Side-chain replacements in a minibinder against Microbacterium CheY

A lone tryptophan sits among the leucines, glycines and many charged residues of this site on the target, a Microbacterium protein annotated as chemotaxis protein CheY. The binder is a 70-residue minibinder. Every structure and outcome here is computed, and no binding has been measured.

The target sequence, which may be one domain of the protein: MSEPIRLGWAPVTDRDHRREVAWRLVRELIGQPGIRISNRCPRCGADHGPVEVEGVAVTASVSYAAGWAVVALAPAAAGTVGVDAEPEVDLRRDRTGLTGVLGAGPATTRDWVRVEAALKADRRGLRVEPALVHVTGTDGTDDTTGASWRARVPGRAHPLLGWDLDGPPGVLVSAALASLEPADR

The starting binder: MKVSVTKDTGTVLTAVDVVEDDDKFVVDIEVRDASGKLIQKIKFAIDVEFADSVEDIVEARLNILLKRYP

A model of the two together, with the target as the first chain:
């Protein structure tokens, strides 16, 4: 009851069809095979925007990493969900770039995964600077919500709730929930 | 593609290469000072799902990184 997020993952053997894998996983987690799902960006029209599930009161987020599709679902009444998945080791990024974007001392992959999940849940994309997302509670402290951490995001009255979750082998997964409140802007 | 941002001091960050590699756009960045001298190289990866367009997200990330240089 204290963790409203449902997580699942499935292997992607053909990158060109990874979205089909993700959509099938969403339908399996919901238990309804005929649901229309889309992720059209409201700004440019390309398929890299928020996941929308027609006719079902859920919020969904998808992330791909290391040959896996990872899906997080929550009740729409809980707000908006964001999930991020990253290979624990990834030579395609360096610490200078990561630290520069996060604006803190030595940044870890887990630090980035939490911030990404929070920003995806927040749904404002480029309008929120990652360095202004302040994650707290990561030392294992937990409150009555069951969240692993919280994130303060500019323009929101309440912190996002966050979880570090078990994912596919070698993949770090975090998810966040942003309550149903207008973001400042 | 090639995206650049410039600070008032003359510092320039340029995404000299952007390559899609599996689930990411991998970005090679060159940092140059006002004289054009290369002072740092950075490699960064951007989630394909995170950007409105590749050019816009690359530019936004360069502007954030630019804040870390004089």
């Amino acid at each position: 009851m204290s963790e409203p997020i449902r997580l699942g993952w499935a292997p992607v053997t053909d990158r060109d069809h990874r979205r089909e894998v993700a959509w099938r996983l969403v339908r399996e987690l919901i238990g309804q095979p005929g649901i229309r799902i889309s992720n059209r960006c409201p700004r440019c029209g390309a398929d890299h925007g928020p996941v929308e599930v027609e006719g079902v009161a859920v919020t969904a987020s998808v992330s791909y990493a290391a040959g896996w599709a990872v899906v997080a679902l929550a009740p729409a009444a809980a707000g908006t969900v964001g999930v991020d998945a990253e290979p624990e080791v990834d030579l395609r990024r360096d610490r200078t770039g990561l630290t520069g974007v996060l604006g803190a001392g030595p940044a870890t992959t887990r630090d980035w995964v939490r911030v990404e999940a929070a920003l995806k849940a927040d749904r404002r994309g480029l309008r929120v600077e990652p360095a202004l997302v302040h994650v707290t509670g990561t030392d294992g402290t937990d409150d009555t919500t069951g969240a692993s951490w919280r994130a303060r995001v500019p323009g929101r009255a309440h912190p996002l709730l966050g979880w570090d979750l078990d994912g596919p082998p070698g993949v770090l997964v975090s998810a966040a929930l942003a309550s149903l409140e207008p973001a400042d802007r | 593609m090639k995206v650049s941002v410039t600070k008032d001091t003359g510092t320039v960050l340029t995404a000299v290469d952007v390559v899609e590699d599996d689930d990411k756009f991998v970005v090679d960045i060159e940092v140059r000072d006002a004289s054009g001298k290369l002072i740092q190289k950075i490699k960064f990866a951007i989630d394909v799902e995170f950007a409105d367009s590749v050019e816009d997200i690359v530019e936004a990330r360069l502007n954030i990184l630019l804040k870390r240089y004089p």

Each variant makes one replacement in the parent sequence, meaning the best design so far, and is compared with it.

1. Binder R68 lies in the helix, and its contacts are unknown because the starting design cannot be placed reliably on the target. Is it true or false that the R68E variant and the parent sequence are predicted to bind about equally? True, and the parent stays. The variant cannot be placed either, which suggests that reversing the charge here is not enough to settle the interface.

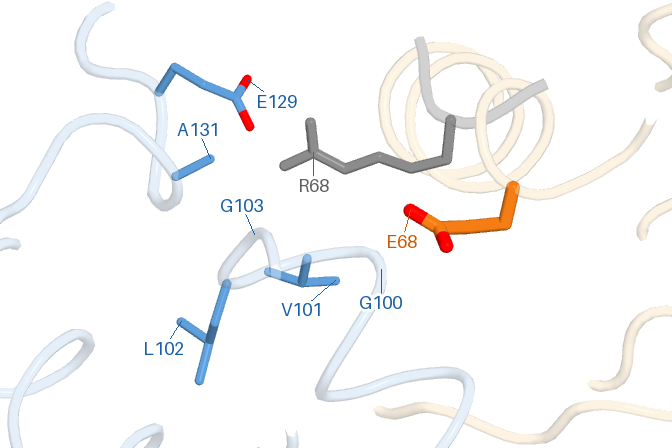
R68E is shown near target G100, V101 and E129, with the old side chain gray, the new one orange and the target's residues blue. Each close-up shows one of several predicted models, with close polar atoms joined by dashes; the text goes by what most predictions agree on, which may be fewer bonds.

2. R68N swaps the same arginine, still without a known partner, for a short, neutral amide. Is any binding penalty predicted? None; it is a bonus, and this variant becomes the parent sequence. N68 forms a hydrogen bond to the backbone of target G100. Glycine leaves its backbone accessible, and a compact amide probably suits that spot better than the longer, charged arginine or glutamate.

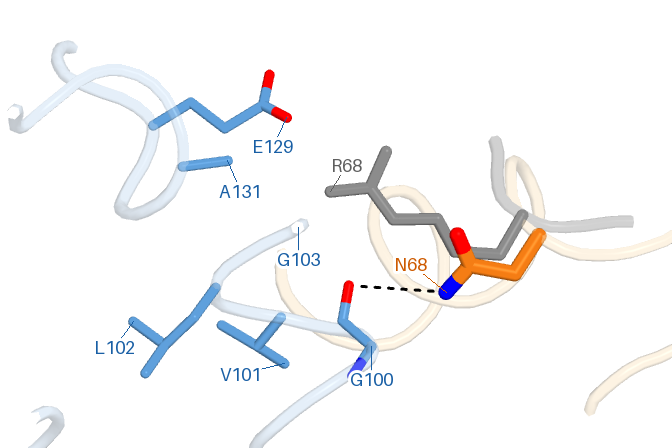
R68N is shown with target G100, V101, L102 and G103.

3. Binder K24, in the third strand, forms a salt bridge with target E86. Can you tell whether K24E improves or worsens predicted binding? Neither; it looks neutral, so K24 stays. E24 lies close to the like charge of E86 but forms salt bridges with target R92 and R93. With both charges on offer nearby, the gains and losses may cancel.

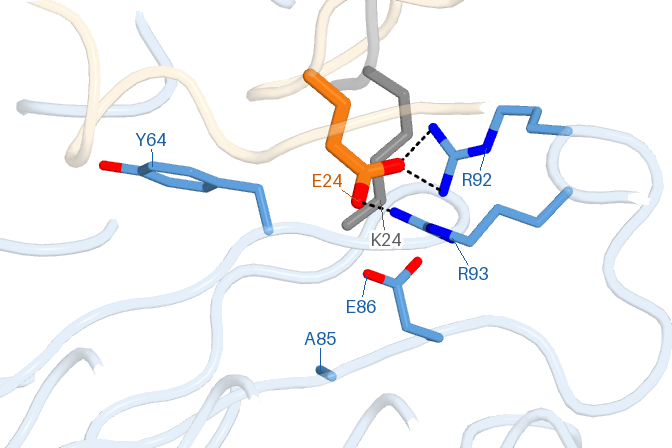
K24E is shown with target E86, R92 and R93.

4. Binder V26, in the same strand, rests against target R92. Would you expect V26D to help the binder engage the target? No, it is predicted to hinder engagement, and valine is kept. The variant has no dependable modelled placement. Although aspartate could pair with arginine, valine may be serving as a nonpolar surface for that long side chain, and it also favors a strand far more than aspartate does.

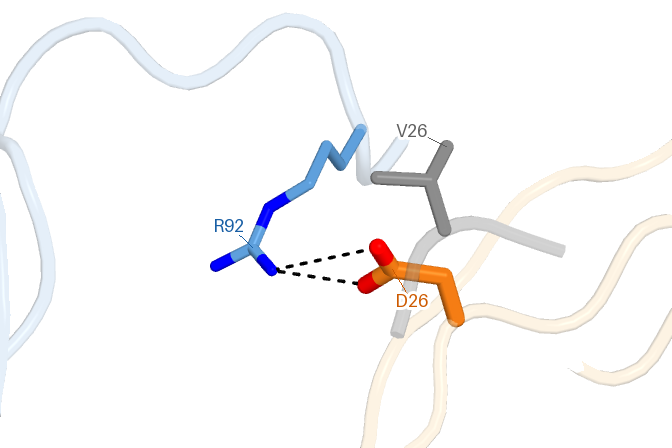
V26D is shown beside target R92.

5. Binder D23, in a loop, forms a salt bridge with target R18 and lies against target Y64. Can the D23Y variant out-bind the parent sequence? No, it is predicted to fall short and is set aside. Its position on the target is uncertain, so no new contacts can be assigned. Losing the negative charge and adding a bulky ring to a short loop could both contribute.

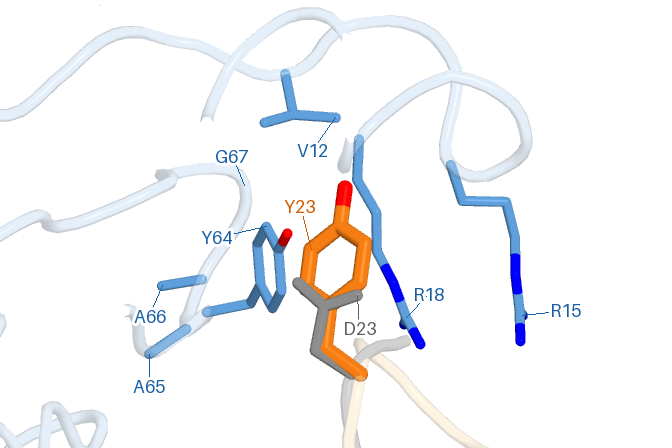
D23Y is shown with target R15, R18 and Y64.

6. D23I puts a branched hydrocarbon in place of that same aspartate, beside target R18 and Y64. Does it leave predicted binding better or worse than that of the parent sequence? Far worse, so D23 stays. Again no reliable complex emerges. Both replacements remove the carboxylate, suggesting that a small acidic residue matters here. Isoleucine may cost more because its side chain cannot hydrogen bond and its branching suits tight turns poorly.

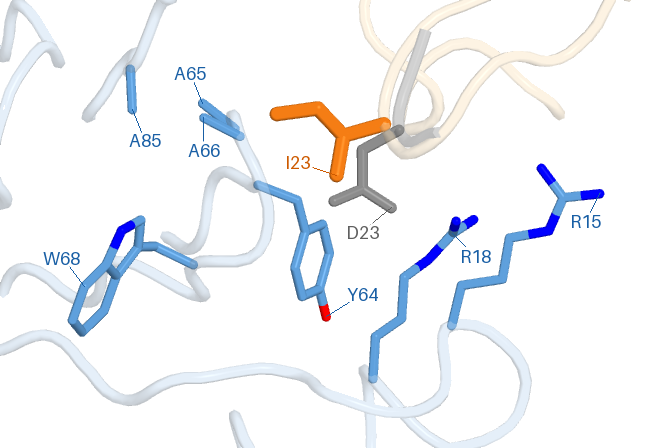
D23I is laid onto the earlier design's pose, near target R15, R18 and Y64.

7. Binder N68 hydrogen bonds to the backbone of target G100, and N68D keeps its shape while adding a charge. True or false: are the variant and the parent sequence predicted to bind about equally? False; the variant is predicted to bind worse, and N68 remains. The binder's placement becomes uncertain. Aspartate cannot donate a hydrogen bond to a backbone carbonyl, so the four residues tried here point toward a short, uncharged donor.

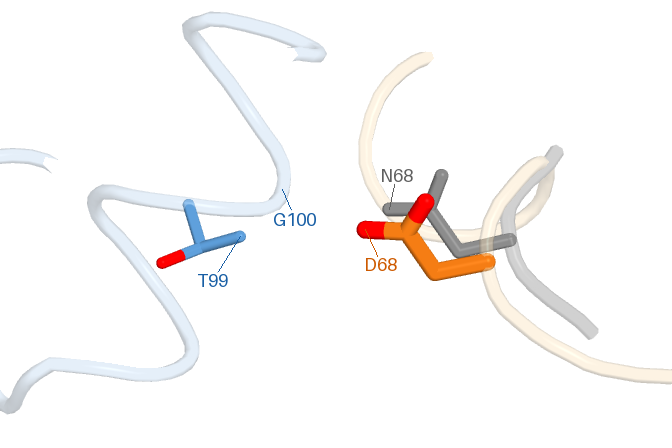
N68D is shown with target T99 and G100.

8. Binder I57, in the helix, leans on target L126, and I57G removes its side chain altogether. Is there any predicted binding penalty? None; it is a large bonus, and the replacement is carried forward. G57 only grazes L126, but contacts appear elsewhere: binder D22 meets target Y64, binder D23 hydrogen bonds to the Y64 backbone, and binder K24 forms a salt bridge with target D84. Glycine usually destabilizes a helix, but shedding bulk here may let the whole binder sit more snugly.

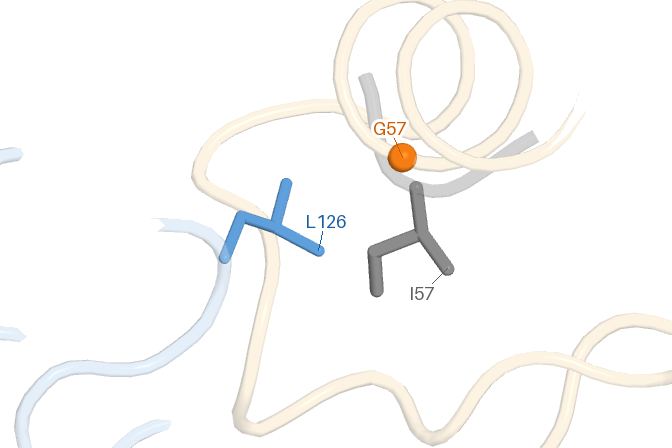
I57G is shown beside target L126.

9. Binder R61, one helical turn along, presses against target V101. Can you tell whether R61L improves or worsens binding? It is predicted to improve it, giving a new parent sequence. L61 only brushes target V101 and L126. Binder D23 and the binder's A45 backbone gain hydrogen bonds to target S63 and R93 respectively, and binder D47 meets target K120. Some contacts go, including the salt bridge from binder E20 to target R18. Removing a long, charged side chain from a nonpolar patch probably helps more than leucine's own packing does.

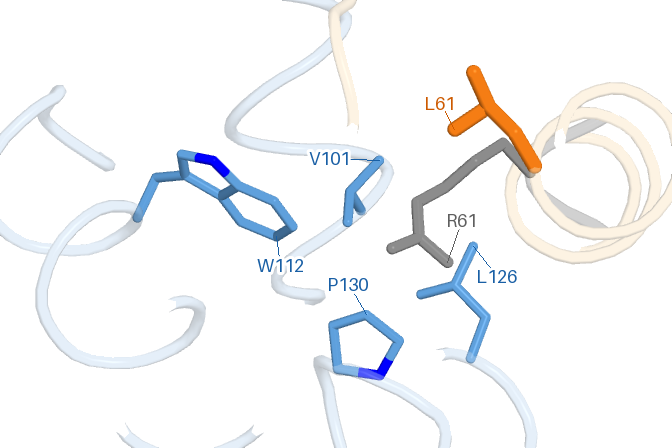
R61L is shown with target V101, W112, L126 and P130.

10. Binder F50, in a loop, nestles among target W112, E116, L119, K120, G125 and L126, and shares a backbone hydrogen bond with L126. Would you expect F50Y to help engagement? No, predicted engagement seems unaffected, and F50 stays. Y50 instead lies against target P50, K120, R123, R124 and G125, hydrogen bonding to the K120 backbone and, through its own backbone, to target R127. The hydroxyl seems to steer the ring toward a more polar spot of similar value.

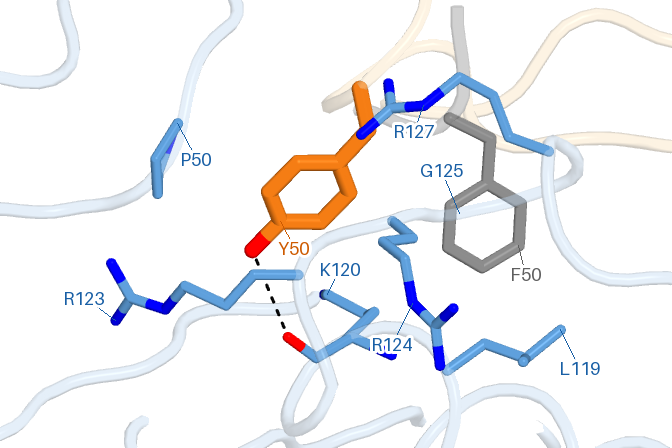
F50Y is shown with target P50, K120, R123, G125 and R127.

11. Binder L65, in the helix, covers target G100 and V101. Can the L65Q variant out-bind the parent sequence? No, the prediction is a tie, and leucine is retained. Q65 still touches G100 and adds a hydrogen bond to the backbone of target G97, which may make up for the lost contact with V101.

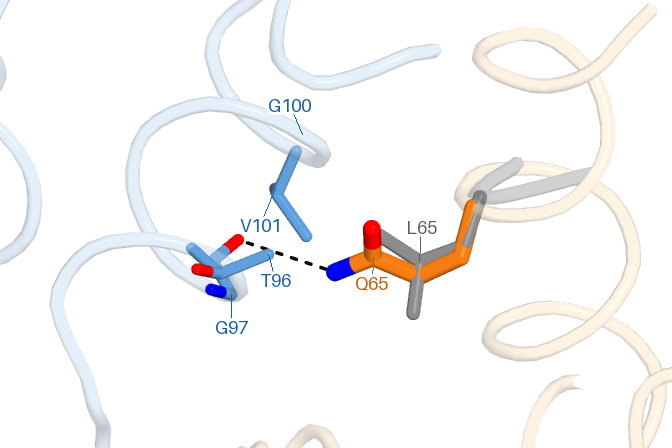
L65Q is shown with target G97, G100 and V101.

12. Binder I64 sits against target V101, L126 and P130. Does I64L leave predicted binding better or worse than that of the parent sequence? Neither; it looks about equal, and the parent is unchanged. L64 keeps L126 and P130 while trading V101 for target E129. This patch appears to accept either shape of a similarly sized hydrocarbon.

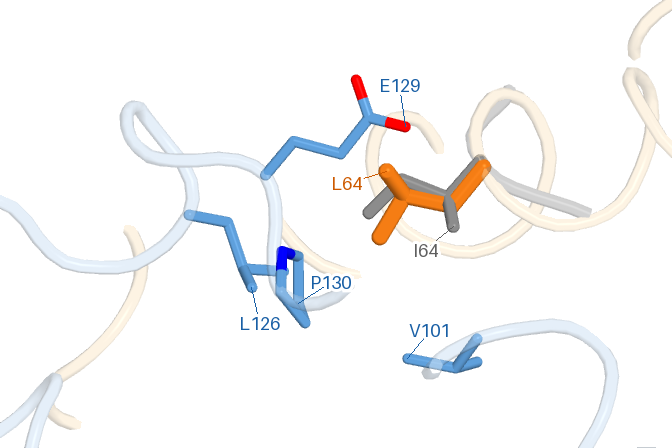
I64L is shown with target V101, L126, E129 and P130.

13. Binder D47, in the fourth strand, forms a salt bridge with target K120 but lies near the like charges of target D84 and E116. Is it true or false that the D47N variant and the parent sequence are predicted to bind about equally? True, so D47 remains. N47 hydrogen bonds to E116, and this bond, with the relief from repulsion, plausibly offsets the lost salt bridge.

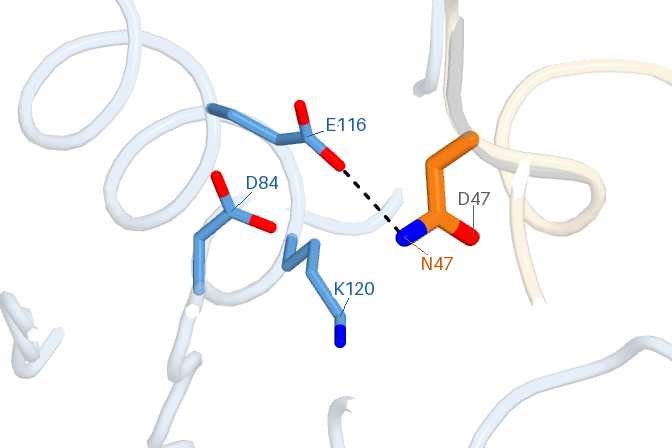
D47N is shown with target D84, E116 and K120.

14. D47S replaces the same partner of target K120 with a smaller, hydroxyl-bearing residue. Is any binding penalty expected? None, and no bonus either, so the parent sequence stands. S47 rests against target E116. As with asparagine, attraction and repulsion disappear together, suggesting that the charge brings little net benefit.

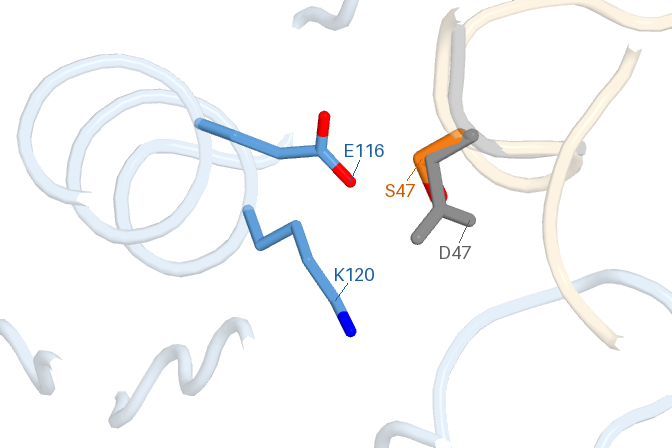
D47S is shown with target E116 and K120.

15. Binder K67, near the end of the helix, forms a salt bridge with target E129. Can you tell whether K67N improves or worsens predicted binding? Neither; it looks neutral, and lysine is kept. N67 hardly reaches E129. The salt bridge is perhaps worth little, as is common where water competes for both charges.

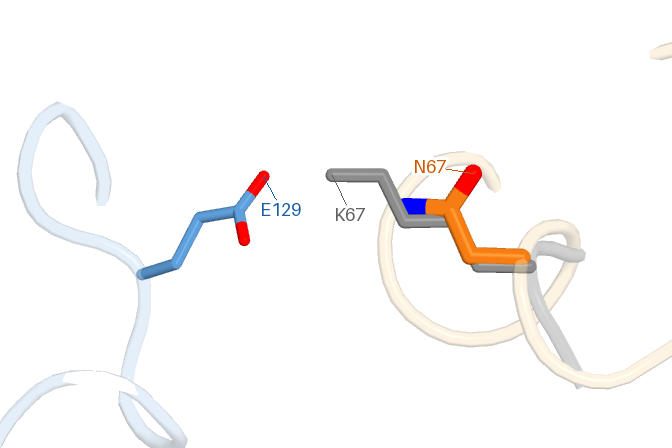
K67N is shown beside target E129.

16. Binder K41, in the fourth strand, makes only glancing contact with target D94. Would you expect K41H to help the binder engage the target? No, modelled engagement seems unaffected, and K41 stays. H41 is similarly marginal in its contact with D94, so the position probably lies too near the rim for this replacement to matter.

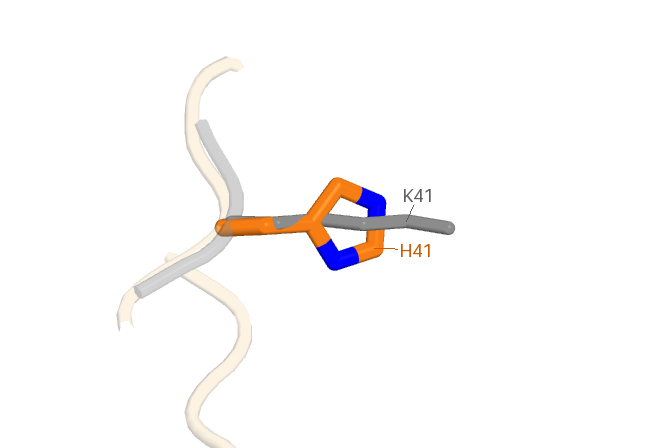
K41H is shown with no target residue close enough to be drawn.

The best design overall carries R68N, I57G and R61L. It is predicted to bind far better than the start, and its interface is modelled with confidence.

Its sequence: MKVSVTKDTGTVLTAVDVVEDDDKFVVDIEVRDASGKLIQKIKFAIDVEFADSVEDGVEALLNILLKNYP

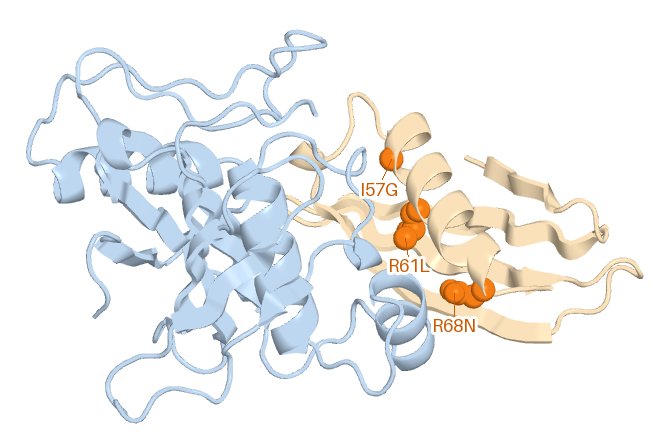
The whole final complex is shown with the target pale blue, the binder pale orange and the replacements R68N, I57G and R61L as orange spheres.

The predictions favor a binder with a nonpolar center. Binder F44 lies against target L98, V101 and W112, binder F50 against W112, L119 and L126, and binder I46, A60 and I64 gather around target L126. Along the helix, they favor glycine over isoleucine at 57, leucine over arginine at 61, and a short, neutral amide at 68 to meet the backbone of target G100.

Around that center, the modelled interface is polar. Binder D21 and D22 pair with target R15, binder D23 hydrogen bonds to target S63 and the Y64 backbone, and the backbone of the binder's fourth strand bonds to target R93 and D94. Binder positions 24, 41, 47, 65 and 67 tolerate the polar alternatives tried, while 50 accepts another aromatic ring and 64 another branched hydrocarbon. The predictions argue against a bulky residue in place of binder D23, an aspartate in place of binder V26, and a charged side chain at binder position 68.